A tryptophan on a β-strand is the landmark of this site, with a leucine, a helix carrying two glycines and a short acidic stretch nearby. The target is a YbaK/aminoacyl-tRNA synthetase-associated domain-containing protein from Actinomycetota, and our 66-residue minibinder meets it with two helices. Every structure and binding verdict here comes from scoring predicted interfaces, not from measurement.

The target sequence: MSLTDEIEAHLSNLGAPYKILEHEAVTTSADAARVRGVELSSGAKALLIKAKGDYALFVLSAALQVDWKAVKSILSTKDARLATEEELLDRTGLTKGSVPPFGNLLGIPVYVDNSILEEDLVRFNAASLVKSIEMSGGALLNAVEGEWAVFAKSTDRD

The starting binder: DDDDEEEKKELRRMIAKTMERAKKFAEDFKERSKEENSPNAEKFFEKTMKPYMKTLMKLMMMLKKQ

Each candidate edits the parent sequence, meaning the best binder so far, and is compared with it.

K47Y replaces a lysine on the binder's second helix that only grazes the target's L14, G138, A139 and N142. Does predicted binding drop? Yes, it drops. The tyrosine merely brushes N142, so its ring seems to add bulk without finding a surface to rest on.

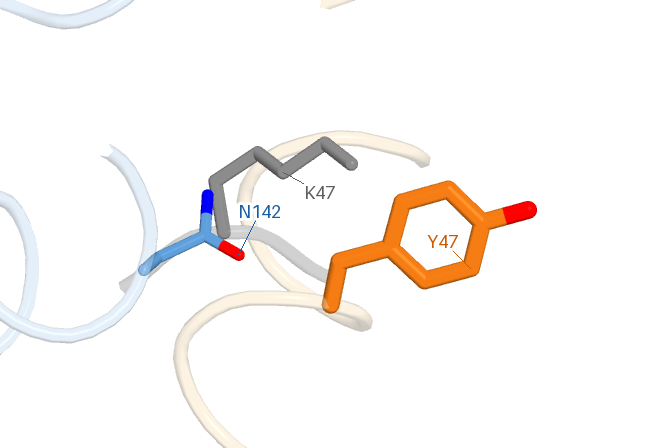
K47Y near the target's N142, with the old binder laid onto the new pose; the old side chain is gray, the new one orange and target residues blue. The close-ups each come from a single predicted structure, whose polar contacts are dashed; the text goes by what most predictions agree on, which may be fewer bonds.

Y52F takes the hydroxyl off a tyrosine that packs against the target's L117 and G138 and hydrogen-bonds to the backbone of G137 and G138. A colleague expects weaker binding; does the prediction agree? Yes, and by a wide margin. The ring keeps both packing partners, but the hydrogen bonds vanish and neighboring contacts shuffle. Glycines leave their backbone accessible, and the hydroxyl probably anchors the binder there.

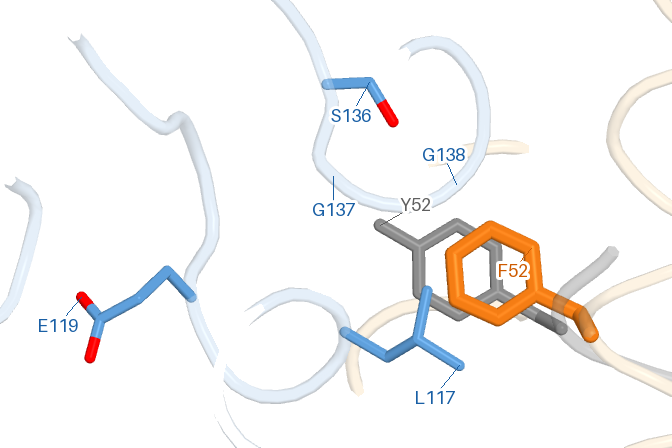
Y52F among the target's L117, E119, S136, G137 and G138.

M14R+F25S changes two first-helix residues, which rest on the target's V150 and S136 respectively. Would the pair help or hurt the modelled interaction? Hurt, badly: the binder can no longer be placed with confidence. Trading two hydrophobic side chains for polar ones is a plausible cause, though the blame can't be divided.

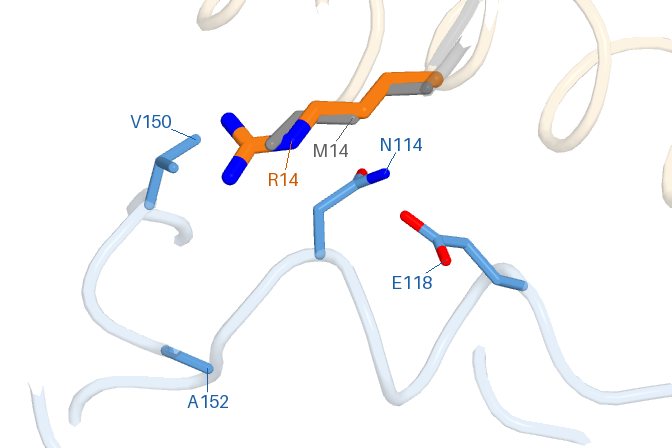
M14R, laid onto the parent's pose, near the target's N114, E118, V150 and A152.

R21M+K47Y pairs the tyrosine at 47 with the loss of an arginine that lies along the target's E118, E119 and D120 and hydrogen-bonds to the E118 backbone. Is this harmful or helpful to the predicted complex? Harmful. M21 keeps only the packing on E118 and E119. Y47 now leans on N142 and makes a backbone hydrogen bond with A139, while the binder's Y52 loses its bond to G138. Since K47Y hurts alone, the methionine's share is unclear.

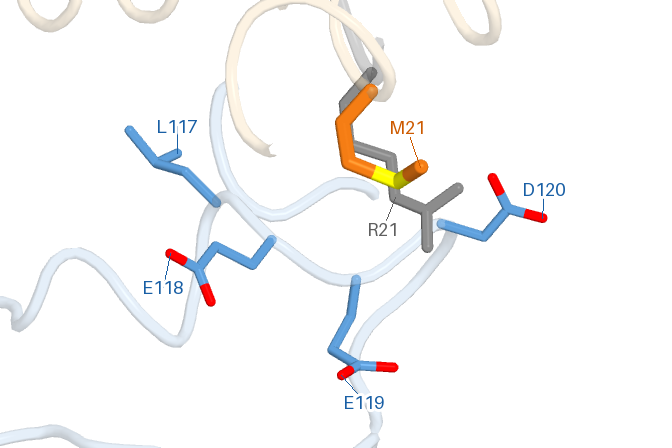
R21M beside the target's L117, E118, E119 and D120.

K17R+F44L alters a lysine lying against the target's E118 and a phenylalanine lying against its P17. Does computed binding fall? Yes, steeply, and no reliable pose emerges. Aromatic rings sit well on proline, so the leucine is a suspect, but the arginine could also be responsible.

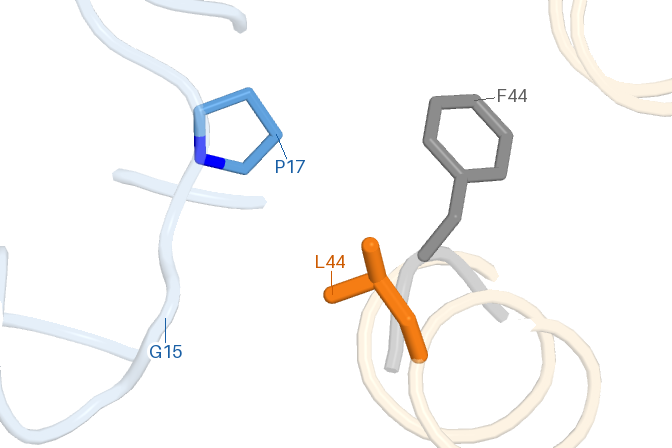
F44L, laid onto the parent's pose, near the target's G15 and P17.

R13Q neutralizes a first-helix arginine that forms a salt bridge with the target's E118. Is my colleague right to expect poorer predicted binding? Yes. The glutamine finds no lasting partner, and the binder's T48 also slips off the target's A139. Losing the charge pair is the likeliest explanation.

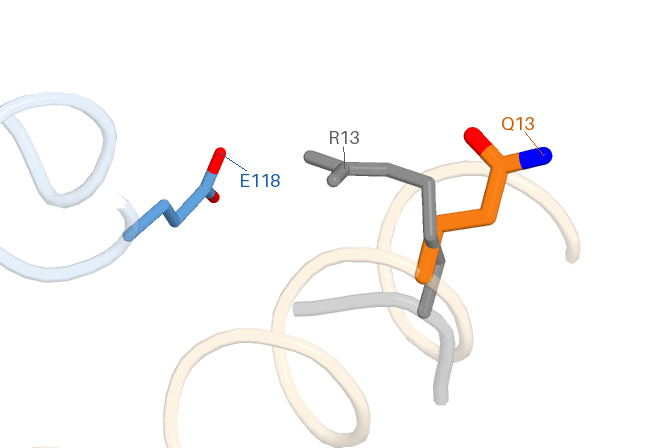
R13Q and the target's E118.

M14L puts another hydrophobic residue in place of the methionine on the target's V150. Would that help or hurt in the model? Hurt, severely, leaving no trustworthy pose. Hydrophobicity alone is apparently not enough: methionine's slender, flexible chain may fit where a branched one cannot.

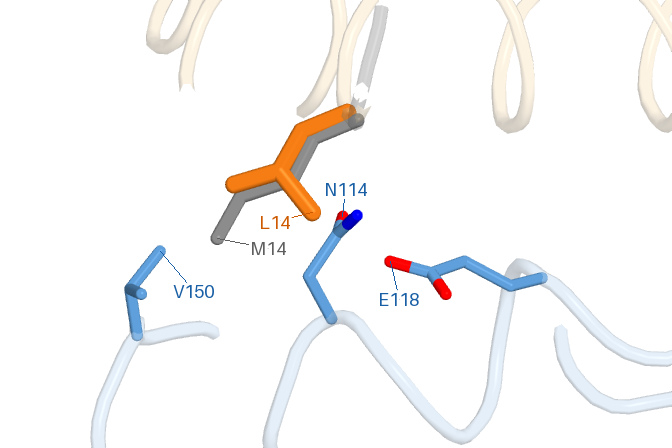
M14L with the target's N114, E118 and V150.

T55A trims a second-helix threonine that touches the target's L117 and the landmark tryptophan, W148. Is it harmful or helpful to the computed complex? Helpful. The alanine still meets W148, and the binder's T18 picks up L117, although its M62 leaves W148. A small, nonpolar, helix-friendly residue may let the binder settle better on this hydrophobic patch. T55A joins the parent sequence.

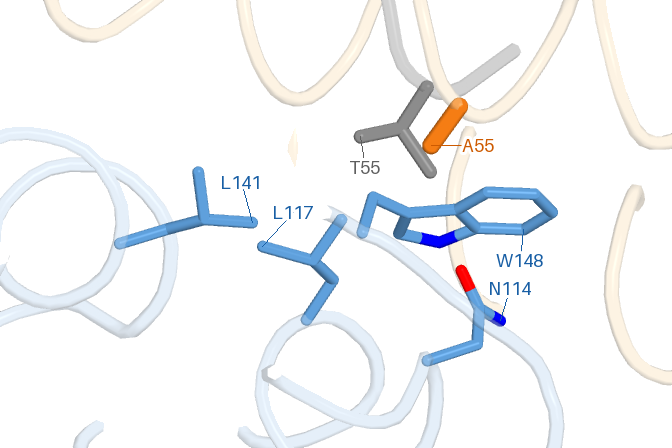
T55A among the target's N114, L117, L141 and W148.

M14E puts an acid where the methionine meets the target's V150. Does predicted binding decline? Yes, sharply. The binder's M62 now touches V150, but the new glutamate sits close to the target's E118. Repulsion between like charges probably compounds the loss of methionine's fit.

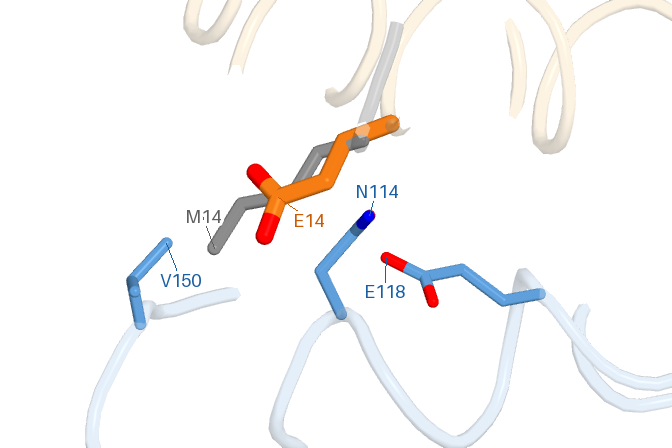
M14E with the target's N114, E118 and V150.

R32H swaps a first-helix arginine that just skims the target's P17. Should we believe a colleague who expects it to bind more poorly? No, predicted binding is comparable. The histidine makes no consistent contact, and there was seemingly little to lose. The parent keeps R32.

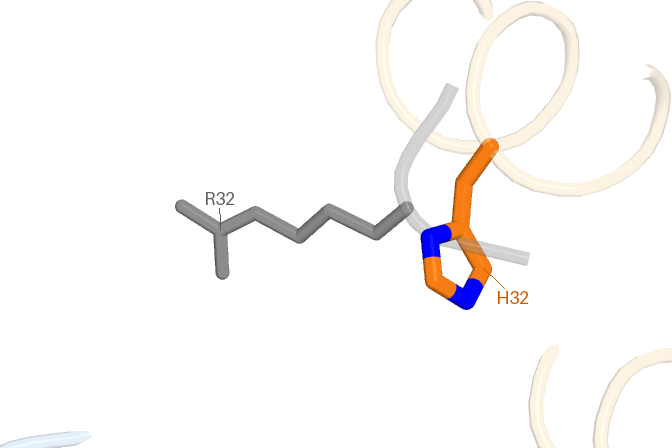
R32H, with the old binder laid onto the new pose and no target residue close enough to draw.

M14H sets an imidazole ring in place of the methionine against the target's V150. Would it help or hurt the predicted interaction? Hurt, a great deal. The histidine packs against and hydrogen-bonds to the target's E118 instead, and the binder's R13 loses its salt bridge to that residue. The new bond appears to be a poor trade for both old contacts.

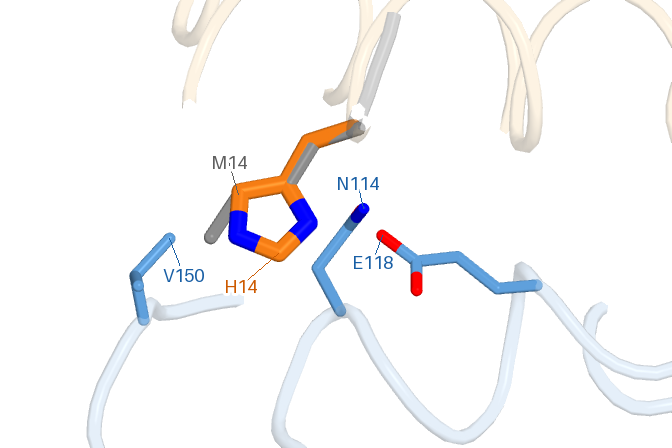
M14H with the target's N114, E118 and V150.

R21A+N40Q cuts back the arginine lying along the target's E118 to D120 and lengthens a second-helix asparagine with no regular target contact. Is the pair harmful or helpful in the model? Helpful. A21 only grazes the target's L117 to D120, and Q40 stays clear of it. The binder even loses T18's contact with L117 and K24's salt bridge to D120, so contacts don't explain the gain. Both new residues favor helices, which may matter, but neither is tested alone. Both enter the parent sequence.

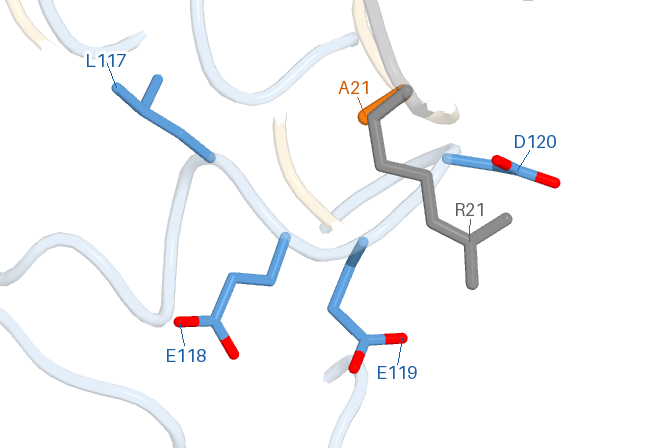
R21A beside the target's L117, E118, E119 and D120.

K17I+A55E replaces the lysine on the target's E118 and the alanine on its W148. Does modelled binding suffer? Yes, heavily, with no dependable pose. Removing a positive charge beside an acid and pushing a negative one onto a hydrophobic patch could each do the damage.

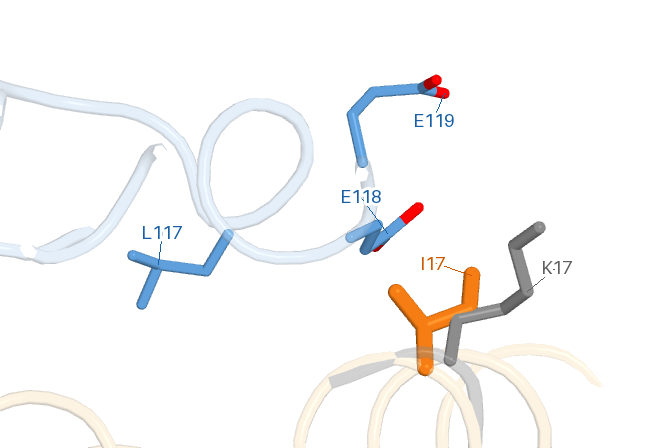
K17I, laid onto the parent's pose, near the target's L117, E118 and E119.

Y52S shrinks the tyrosine that packs on the target's L117 and G138 and, in this parent, hydrogen-bonds to the G138 backbone. Is my colleague correct that predicted binding weakens? Yes, greatly, and the pose becomes uncertain. Serine has a hydroxyl but lacks the reach and the ring. Taken with Y52F, this suggests the site needs both parts of tyrosine.

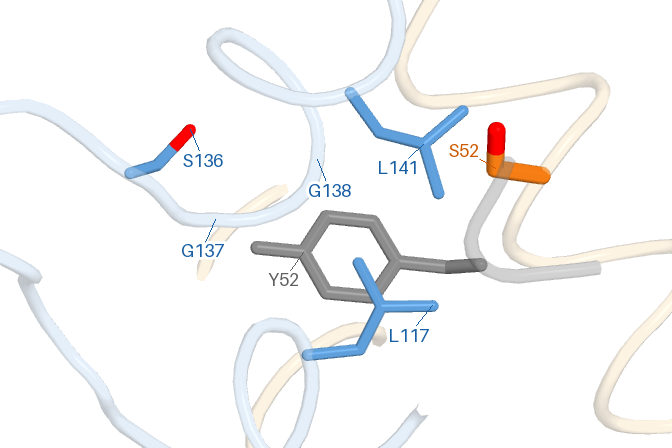
Y52S, laid onto the parent's pose, near the target's L117, S136, G137, G138 and L141.

T48L enlarges a second-helix threonine resting on the target's G138 and A139. Would it help or hurt computed binding? Neither, really. Leucine keeps A139 and trades G138 for P17. The binder gains contacts with the target's E118 and N142, but its F44 lets go of A16 and A139. The changes seem to cancel, and T48 stays.

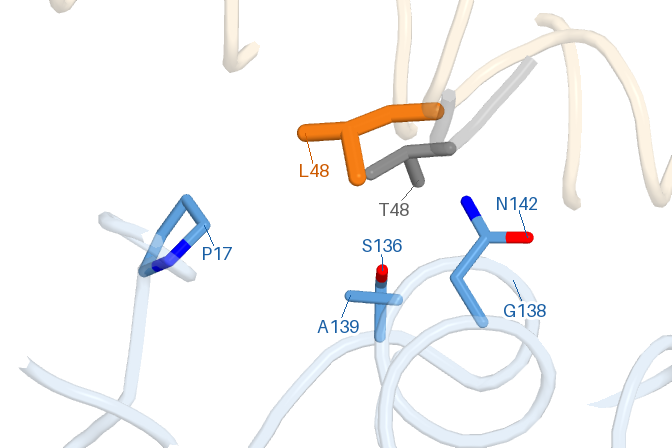
T48L among the target's P17, S136, G138, A139 and N142.

P51I replaces a proline within the second helix that touches the target's L141. Is it harmful or helpful to the predicted complex? Helpful. Isoleucine covers both L141 and N142. The binder's F44 adds packing on the target's L14 and a backbone hydrogen bond to N142, and its M14 reaches E118. The likely benefits are more hydrophobic surface and a restored backbone NH, which proline cannot offer a helix. The parent sequence takes on P51I.

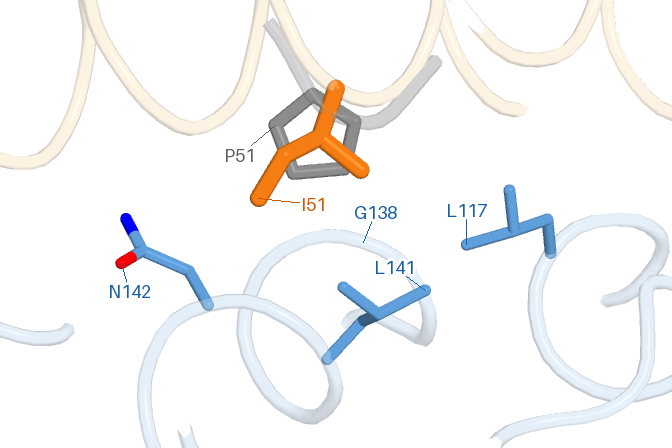
P51I among the target's L117, G138, L141 and N142.

K24R exchanges one positive residue for another where the first helix rests on the target's D120. Does predicted binding slip? No, it holds steady. Arginine keeps the packing and adds a salt bridge to D120, which may be too exposed to water to be worth much. The lysine stays.

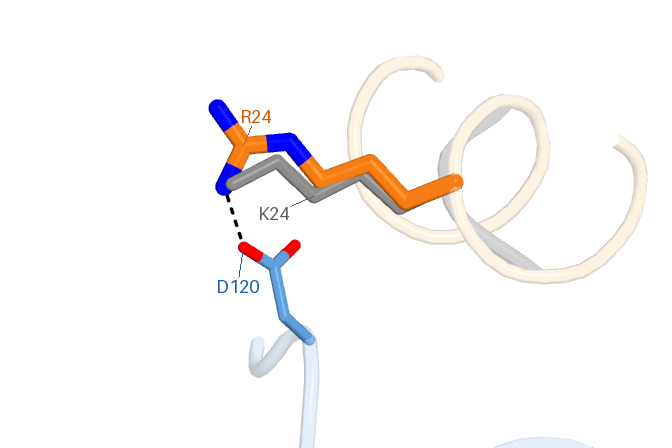
K24R and the target's D120.

A41Q+K58R changes an alanine that brushes the target's L14 and G15 and a lysine lying on its W148. Does the prediction back a colleague who expects weaker binding? No, the two designs are comparable. Q41 packs on G15 and R58 still lies on W148, while the binder's F44 loses the target's A143. Either long cation can plausibly sit against a tryptophan ring. Neither edit is kept.

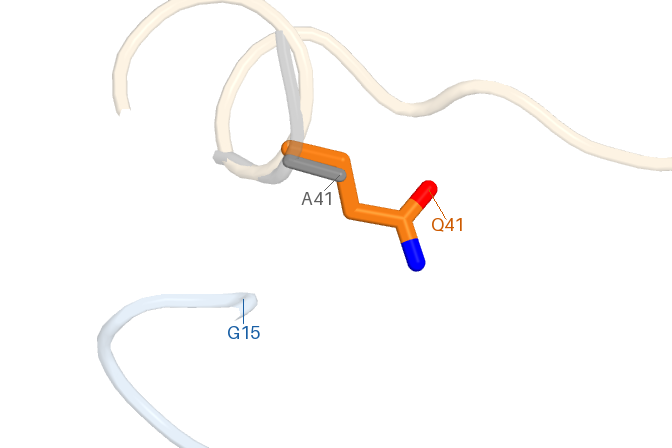
A41Q beside the target's G15.

P39E replaces a second-helix proline that has no persistent contact with the target. Would it help or hurt the modelled interaction? Neither. The glutamate makes no lasting contact either, so this position probably matters little to the interface, and P39 remains.

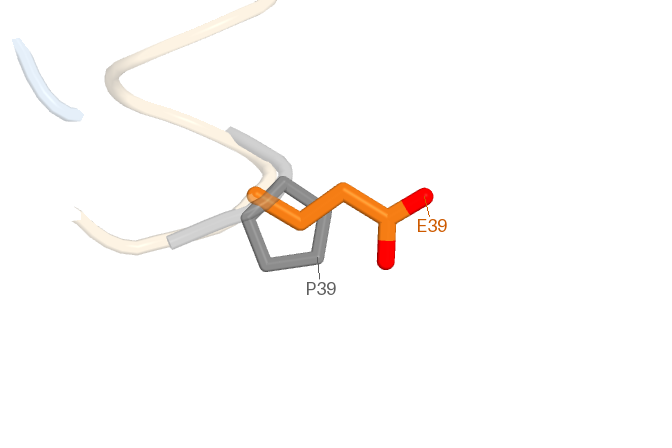
P39E, with no target residue close enough to draw.

The best design is therefore R21A+N40Q+P51I+T55A, which is predicted to bind far better than the start, with a confidently modelled interface.

Its sequence: DDDDEEEKKELRRMIAKTMEAAKKFAEDFKERSKEENSPQAEKFFEKTMKIYMKALMKLMMMLKKQ

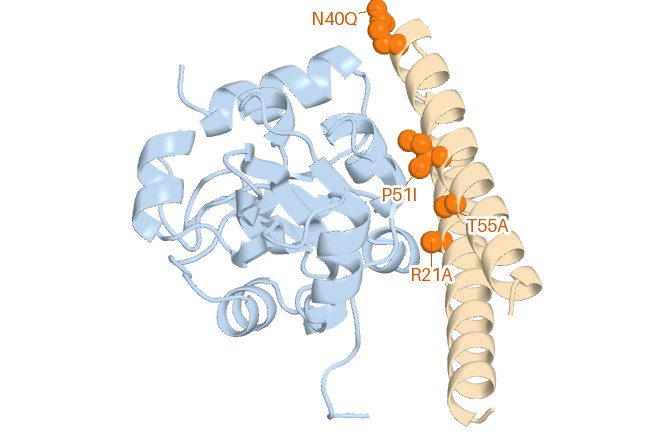
The final complex, with the target pale blue, the binder pale orange and the side chains that differ from the start as orange spheres.

So what does this target want? Above all, the predictions favor two particular binder residues. One is tyrosine at 52, with its ring on the target's L117 and its hydroxyl at the glycine backbone; phenylalanine and serine both fall far short. The other is methionine at 14, fitted against the target's N114, E118 and V150, where leucine, glutamate and histidine all fare very badly.

Along the second helix, the predictions favor isoleucine over proline at 51, against the target's L141 and N142, and a small alanine at 55, against W148. The binder's K58 and L59 also cover that tryptophan, and its F44 spreads across the target's L14 to P17, A139, N142 and A143. F44 and K17 look worth keeping, though they are only ever changed alongside other edits.

At the acidic stretch, the predictions favor a positive charge at binder position 13, paired with the target's E118. Charge appears less valuable further along, since arginine at 24 adds nothing clear and alanine serves at 21, at least alongside Q40. Binder positions 32, 39 and 48 tolerate the swaps tried. The changes to avoid are tyrosine at 47, an acid facing E118, and any edit that gives up the fit of M14 or Y52.